The target, tripartite motif-containing protein 3 from oysters (Ostreidae), possibly a single domain of it: MNLDICVADGHNNAIIVVNCAGKLRFRYTGIFNPIGIATDSQGRILAVEAPENRIHILDQDGQFLRYIDNCGLLTPWGLSVDNDDKLIVLRRDSGNVKKIQYCQ

The starting design, an 80-residue minibinder: SNFFPAFARADPAEMANRLEKLLEILIEETKDKKRKKKMKKVLKEFKKAKKKGASPGELLNYFAELGYNPAAYMQPRPRQ

Modelled complex:
């Protein structure tokens, strides 16, 4: 059973993933100033690219899958994924919560 | 969120150690010397709290202090 940890390293424009031994598994560098980050039941990584008002979706190995950028995402900040793999987005300036279905 | 359920299934001491190593990596990758110095001070407090038995959830507060919000996930089954 392997549990990885991911973190948005906004100062270095990267997402960092470490393995169960605490060693770097990979860096994803196609993202500008990531802040909010979450994972889903399929091991996908979702991260807020706040300056661009969009969310990157990566597979478990850090390969880019797609953006979420057309669902009225103004000032996204916090992310979580619920038990149905729906994305919950907390907006920074409004405090509003938006729920997004990003899987089919 | 998915972070805490995944943490609950892992050994807390091992998870705390992995968080420590993650913070060390983030420090090593930080180029700004003033921020790096701040991060090293936070790591020192992180280590103190860990030694006192702080849970992985409590240790996440040190990451939040620096603007980080780590997430954990189980590696999925192989795609077949």
């Amino acid at each position: 059973m392997n549990l990885d940890i991911c973190v948005a390293d906004g100062h270095n424009n990267a997402i960092i993933v470490v393995n169960c031994a605490g060693k770097l598994r990979f860096r994803y560098t196609g993202i500008f100033n990531p802040i909010g980050i979450a994972t889903d039941s399929q091991g996908r990584i979702l991260a807020v690219e706040a300056p661009e008002n969009r969310i990157h979706i990566l597979d478990q190995d850090g390969q880019f899958l797609r953006y979420i950028d057309n669902c009225g995402l103004l000032t996204p900040w916090g992310l979580s994924v619920d038990n149905d793999d729906k994305l919950i987005v907390l907006r920074r300036d409004s405090g509003n919560v938006k729920k997004i279905q990003y899987c089919q | 969120s998915n972070f805490f359920p995944a943490f609950a299934r892992a050994d807390p001491a091992e998870m705390a150690n992995r968080l420590e190593k993650l913070l060390e990596i983030l420090i090593e990758e930080t180029k700004d010397k003033k921020r790096k110095k701040k991060m090293k001070k936070v790591l020192k407090e992180f280590k103190k709290a860990k030694k006192k038995g702080a849970s992985p959830g409590e240790l996440l507060n040190y990451f939040a202090e620096l603007g980080y919000n780590p997430a954990a996930y189980m590696q999925p089954r192989p795609r077949q």

The site is built largely from strands. Binder residues 71 to 75 form a strand that pairs with the backbone of target N2, D4 and C6, while binder Y73 reaches across to target T39, G43 and I45. Alongside, the binder's second helix covers target L3, I5, V7, V18 and C20, ending near the charged D9 and R27. All structures here are predicted, and the binding outcomes are computed from their interfaces rather than measured.

The first candidate carries A71I, and predicted binding is greatly improved. Like alanine, the isoleucine pairs with the backbone of target C6, but it also reaches target I37. A β-branched hydrophobic residue suits a strand and probably fills space that alanine left open. This becomes the running best.

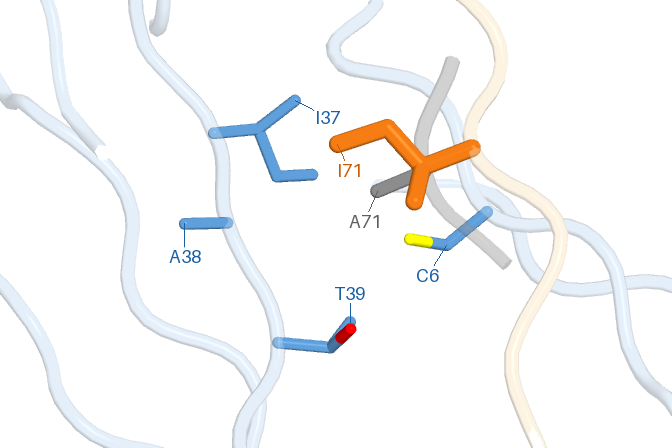
A71I beside target C6, I37, A38 and T39, with the old side chain gray, the new one orange and target residues blue. Each close-up shows one of several predicted models, with close polar atoms joined by dashes; the description keeps to bonds found in a majority of the models.

The next candidate combines I71L and Y73L, and ranks lower. The pose shifts: L71 faces target I5 and V7, L73 faces target L3 and I5, and their backbone bonds to target C6 and D4 disappear. Keeping both positions hydrophobic is apparently not enough to preserve the pairing.

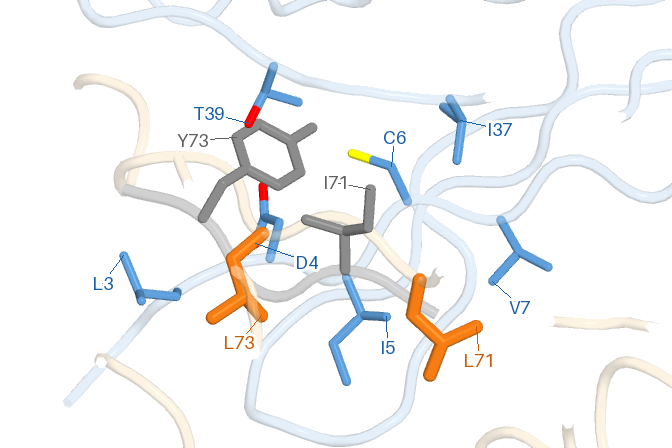
Y73L and I71L with target L3, D4, I5, C6, V7, I37 and T39.

With Y73P alone, predicted binding is sharply reduced. Proline has no amide hydrogen to donate, and the pairing with target D4 is lost, as is that of binder Q75 with target N2. The tyrosine's contacts with target G43 and I45 go too, so both backbone and side chain probably contribute.

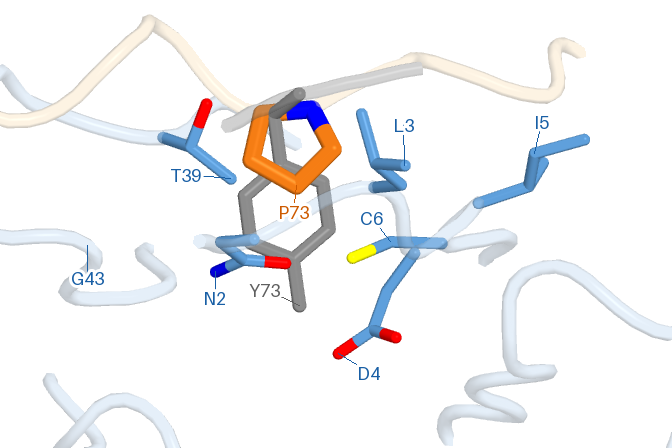
Y73P with target N2, D4, C6, T39 and G43.

R35N with P76T underperforms in silico. Binder position 35, in the third helix, gives up its hydrogen bond to target H11. In the loop after the strand, threonine hydrogen-bonds to target Q60 but loses proline's packing against target Q42 and G43. Either loss could be responsible.

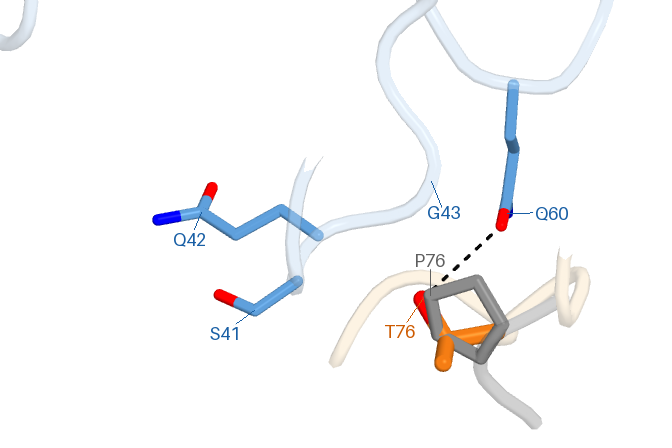
P76T with target Q42, G43 and Q60.

E14Q and Q75N together are predicted to stabilize the complex. Position 14, in the second helix, has no lasting target contact either way. The shorter N75 retains its bonds to target N2 and D4 and adds others to N2 and the backbone of Q60, while binder R77 now engages target N2. This richer polar network is a plausible cause, though neither edit is tested alone. Both enter the running best.

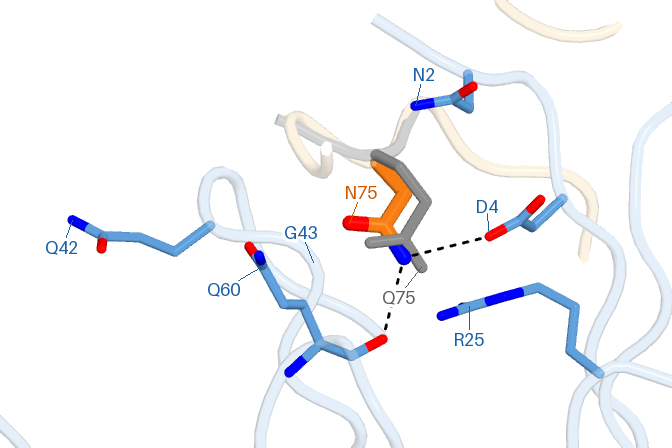
Q75N with target N2, D4, R25 and Q60.

A candidate bearing A10W and Y73V ranks far lower. The tryptophan, in a binder loop, gains contact with target L3. Valine still pairs with target D4, but of tyrosine's broad packing only the contact with target T39 survives. This suggests that position 73 needs reach as well as backbone pairing, although the tryptophan may share the blame.

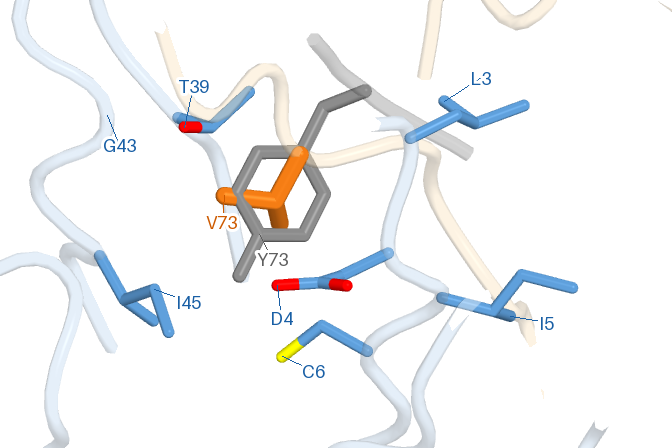
Y73V with target D4, C6, T39 and G43.

E29Q with I71F reduces predicted binding. On the second helix, glutamine turns the salt bridge to target R27 into a hydrogen bond. Phenylalanine leaves target I37 for I5 and V7, and binder A72 takes over the pairing with target C6 as the pose shifts. As with leucine, a residue lacking a β-branch at 71 accompanies a displaced strand.

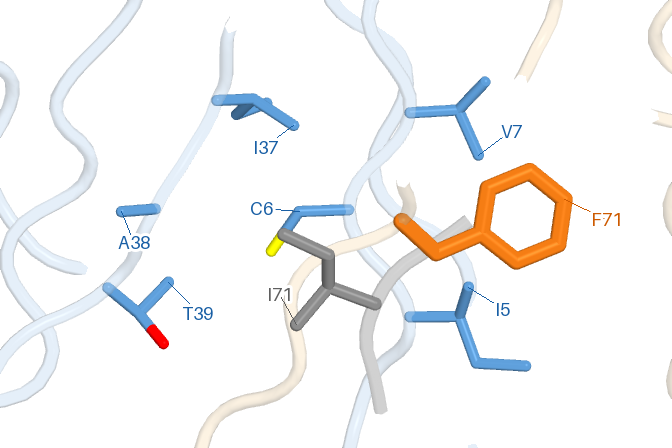
I71F with target I5, C6, V7 and I37.

Predicted binding is essentially unchanged by E29S with A72M. Serine loses the salt bridge to target R27, while methionine adds packing from the strand against target L3 and I5. Either both matter little or they offset each other. The running best stays.

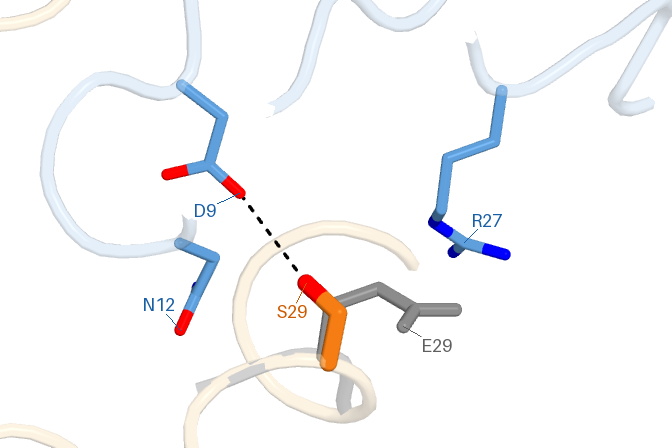
E29S with target D9, N12 and R27.

The candidate with R18M and N69Q outperforms the running best in silico. Arginine had hydrogen-bonded to the backbone of target L3, N19 and C20. Methionine forgoes those bonds and lies against target L3, D4, I5 and C20, and binder L19 and L22 gain hydrophobic contacts nearby. An uncharged side chain may suit this mostly nonpolar patch better. Q69, in the loop before the strand, only grazes the target, but its share cannot be separated. Both edits are carried forward.

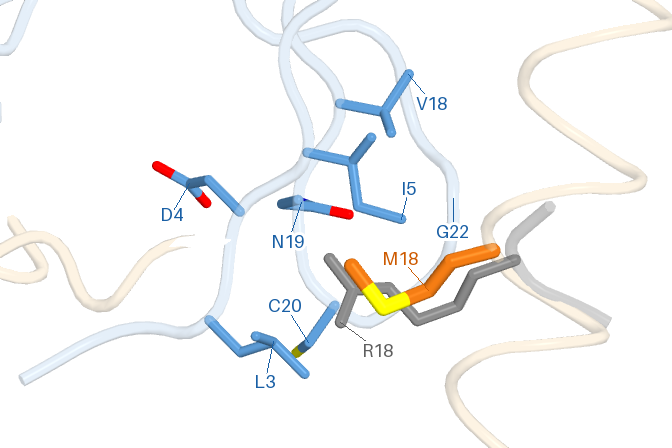
R18M with target L3, D4, I5, N19 and C20.

K21G with P78A ranks about level and is not kept. Glycine gives up most of lysine's contact with target G22, and the tail loses a faint touch on target Q60. Both contacts appear peripheral.

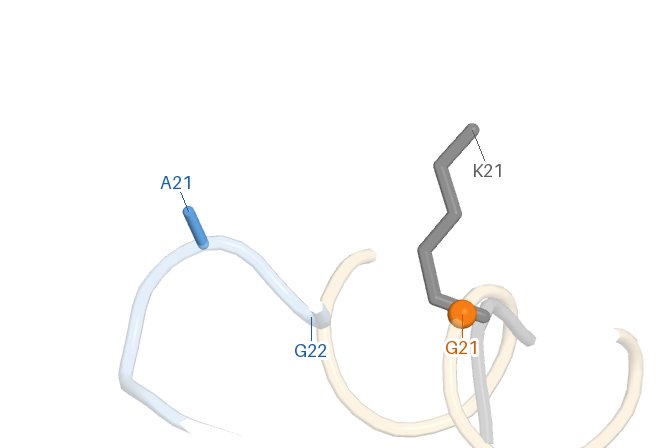
K21G with target A21 and G22.

L19V and L26P are together predicted to destabilize the complex. Valine withdraws from target I5. Proline loses leucine's contact with target V7, though it picks up N12 and I16. Thinner cover over I5 and V7 could explain the result, as could the strain proline puts on a helix.

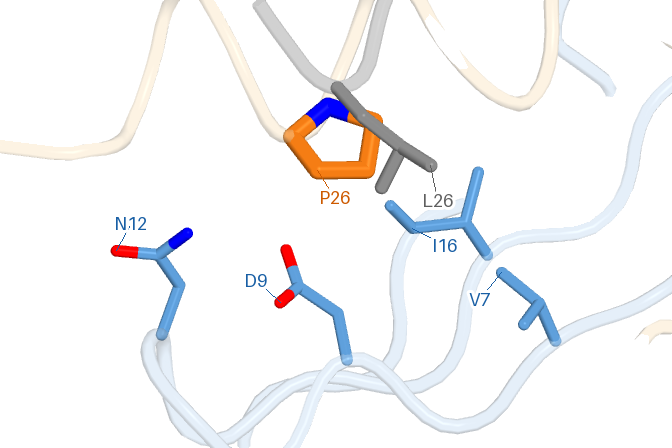
L26P with target V7, D9, N12 and I16.

With L66I and R77S, predicted binding holds steady, and the running best is retained. Position 66, in the fourth helix, had only brushed target H11. Serine at 77 loses the salt bridge to target D4 but also relieves the like-charge approach to target R25, so the effects may cancel.

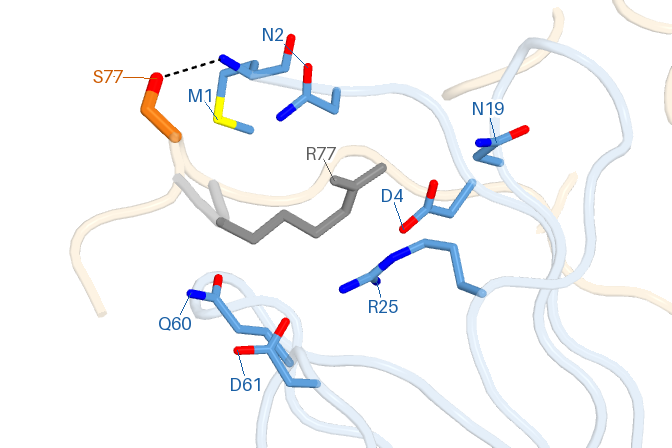
R77S with target N2, D4, R25 and Q60.

R35A with Y73M ranks lower. Alanine cannot reach target H11. Methionine keeps the pairing with target D4 and meets target V17, T39 and I45, but leaves I5, C6 and G43, and binder N75 loses some hydrogen bonds. A flexible chain may replace the flat ring imperfectly.

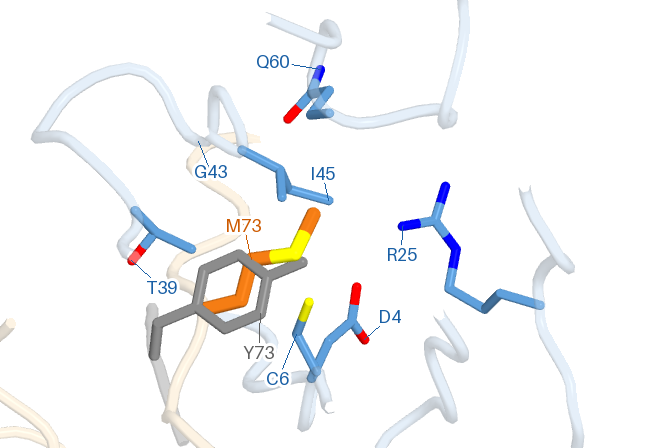
Y73M with target D4, C6, T39, G43 and I45.

Y73R with R77F also underperforms in silico. R73 retains much of tyrosine's packing and forms a salt bridge with target D4, but brings positive charge close to target R25. F77 loses nearly all of arginine's contacts. Since R77S was tolerated in another pair, suspicion falls on the charge at 73, without proof.

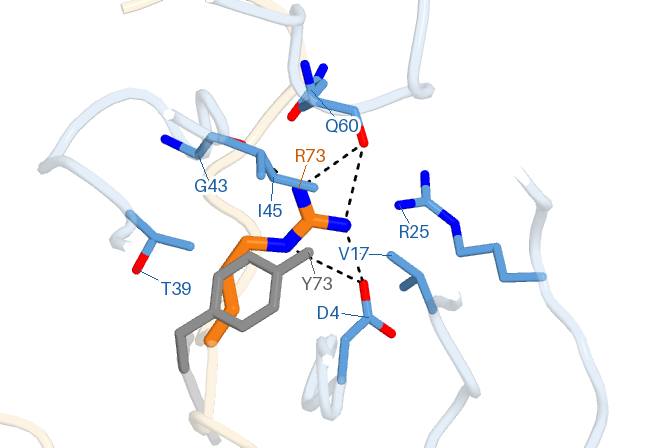
Y73R with target D4, R25, T39, G43 and Q60.

M74I leaves predicted binding much as it was and is not adopted. This strand residue still rests against target M1 and L3, losing only N2, so either hydrophobic shape seems to serve.

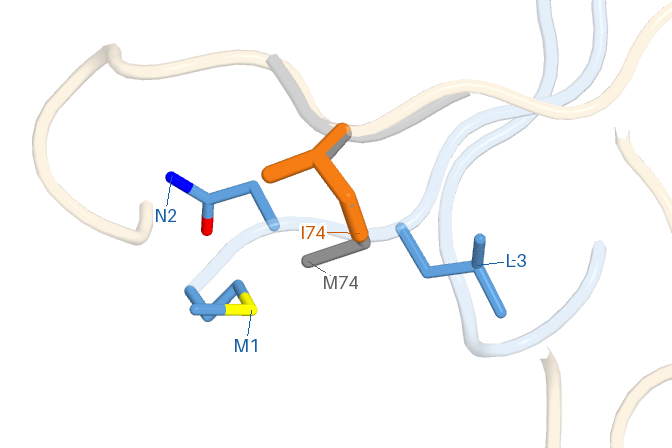
M74I with target M1, N2 and L3.

For L26A with P70Y, predicted binding falls steeply. Both original residues lay against target V7, and neither replacement does. The pose shifts, with the tyrosine pairing with target A8 and meeting target I35, G36 and W77, while binder I71 loses its pairing with target C6. The new contacts apparently cannot make up for the disrupted arrangement.

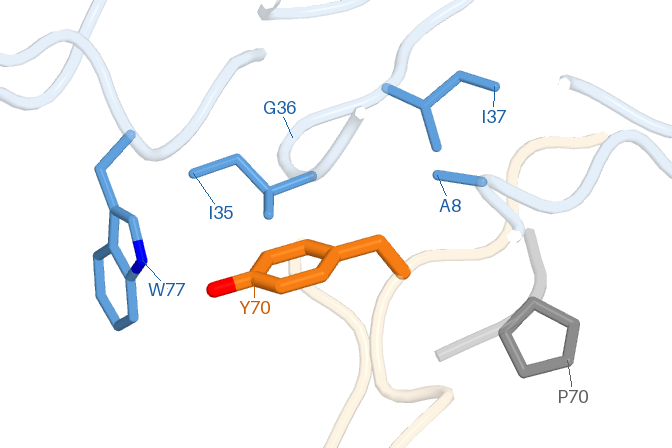
P70Y with target A8, I35, G36 and W77, the old binder laid onto the new pose.

R35T with Y68H makes no appreciable difference to the ranking and is left out. Histidine keeps tyrosine's contacts from the loop to target V7 and D9, while threonine loses target H11. The H11 contact thus looks dispensable, which points to P76T and Y73M as the likelier causes of the earlier declines involving position 35.

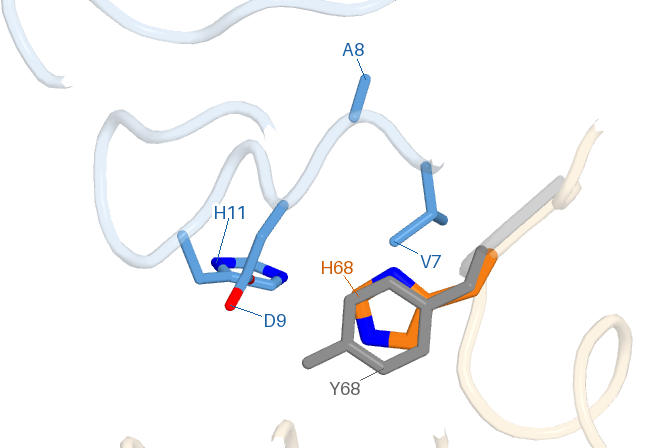
Y68H with target V7, D9 and H11.

The best design overall carries E14Q, R18M, N69Q, A71I and Q75N. It ranks far higher than the start, and its interface is predicted with confidence.

Its sequence: SNFFPAFARADPAQMANMLEKLLEILIEETKDKKRKKKMKKVLKEFKKAKKKGASPGELLNYFAELGYQPIAYMNPRPRQ

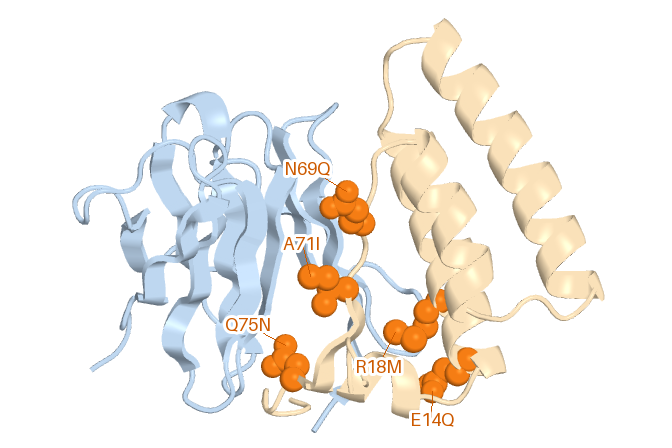
The final complex, with the target pale blue, the binder pale orange and side chains that differ from the start as orange spheres.

The predictions favor a binder strand held in register against target N2, D4 and C6. On that strand, they favor isoleucine at 71 reaching target I37, tyrosine at 73 spanning C6, T39 and G43, and a short amide at 75 bonding to N2, D4 and Q60. They also favor hydrophobic cover over target L3, I5 and V7, supplied by binder M18, L19, L22, L26 and P70, with P76 retained just beyond the strand. Binder positions 21, 29, 35, 68, 74 and 77 appear more forgiving. Much of this evidence comes from paired edits, but it argues against proline within the strand or at 26, smaller side chains over target I5 and V7, replacing the ring at 73, and substitutions at 70 or 71 that pull the strand out of register.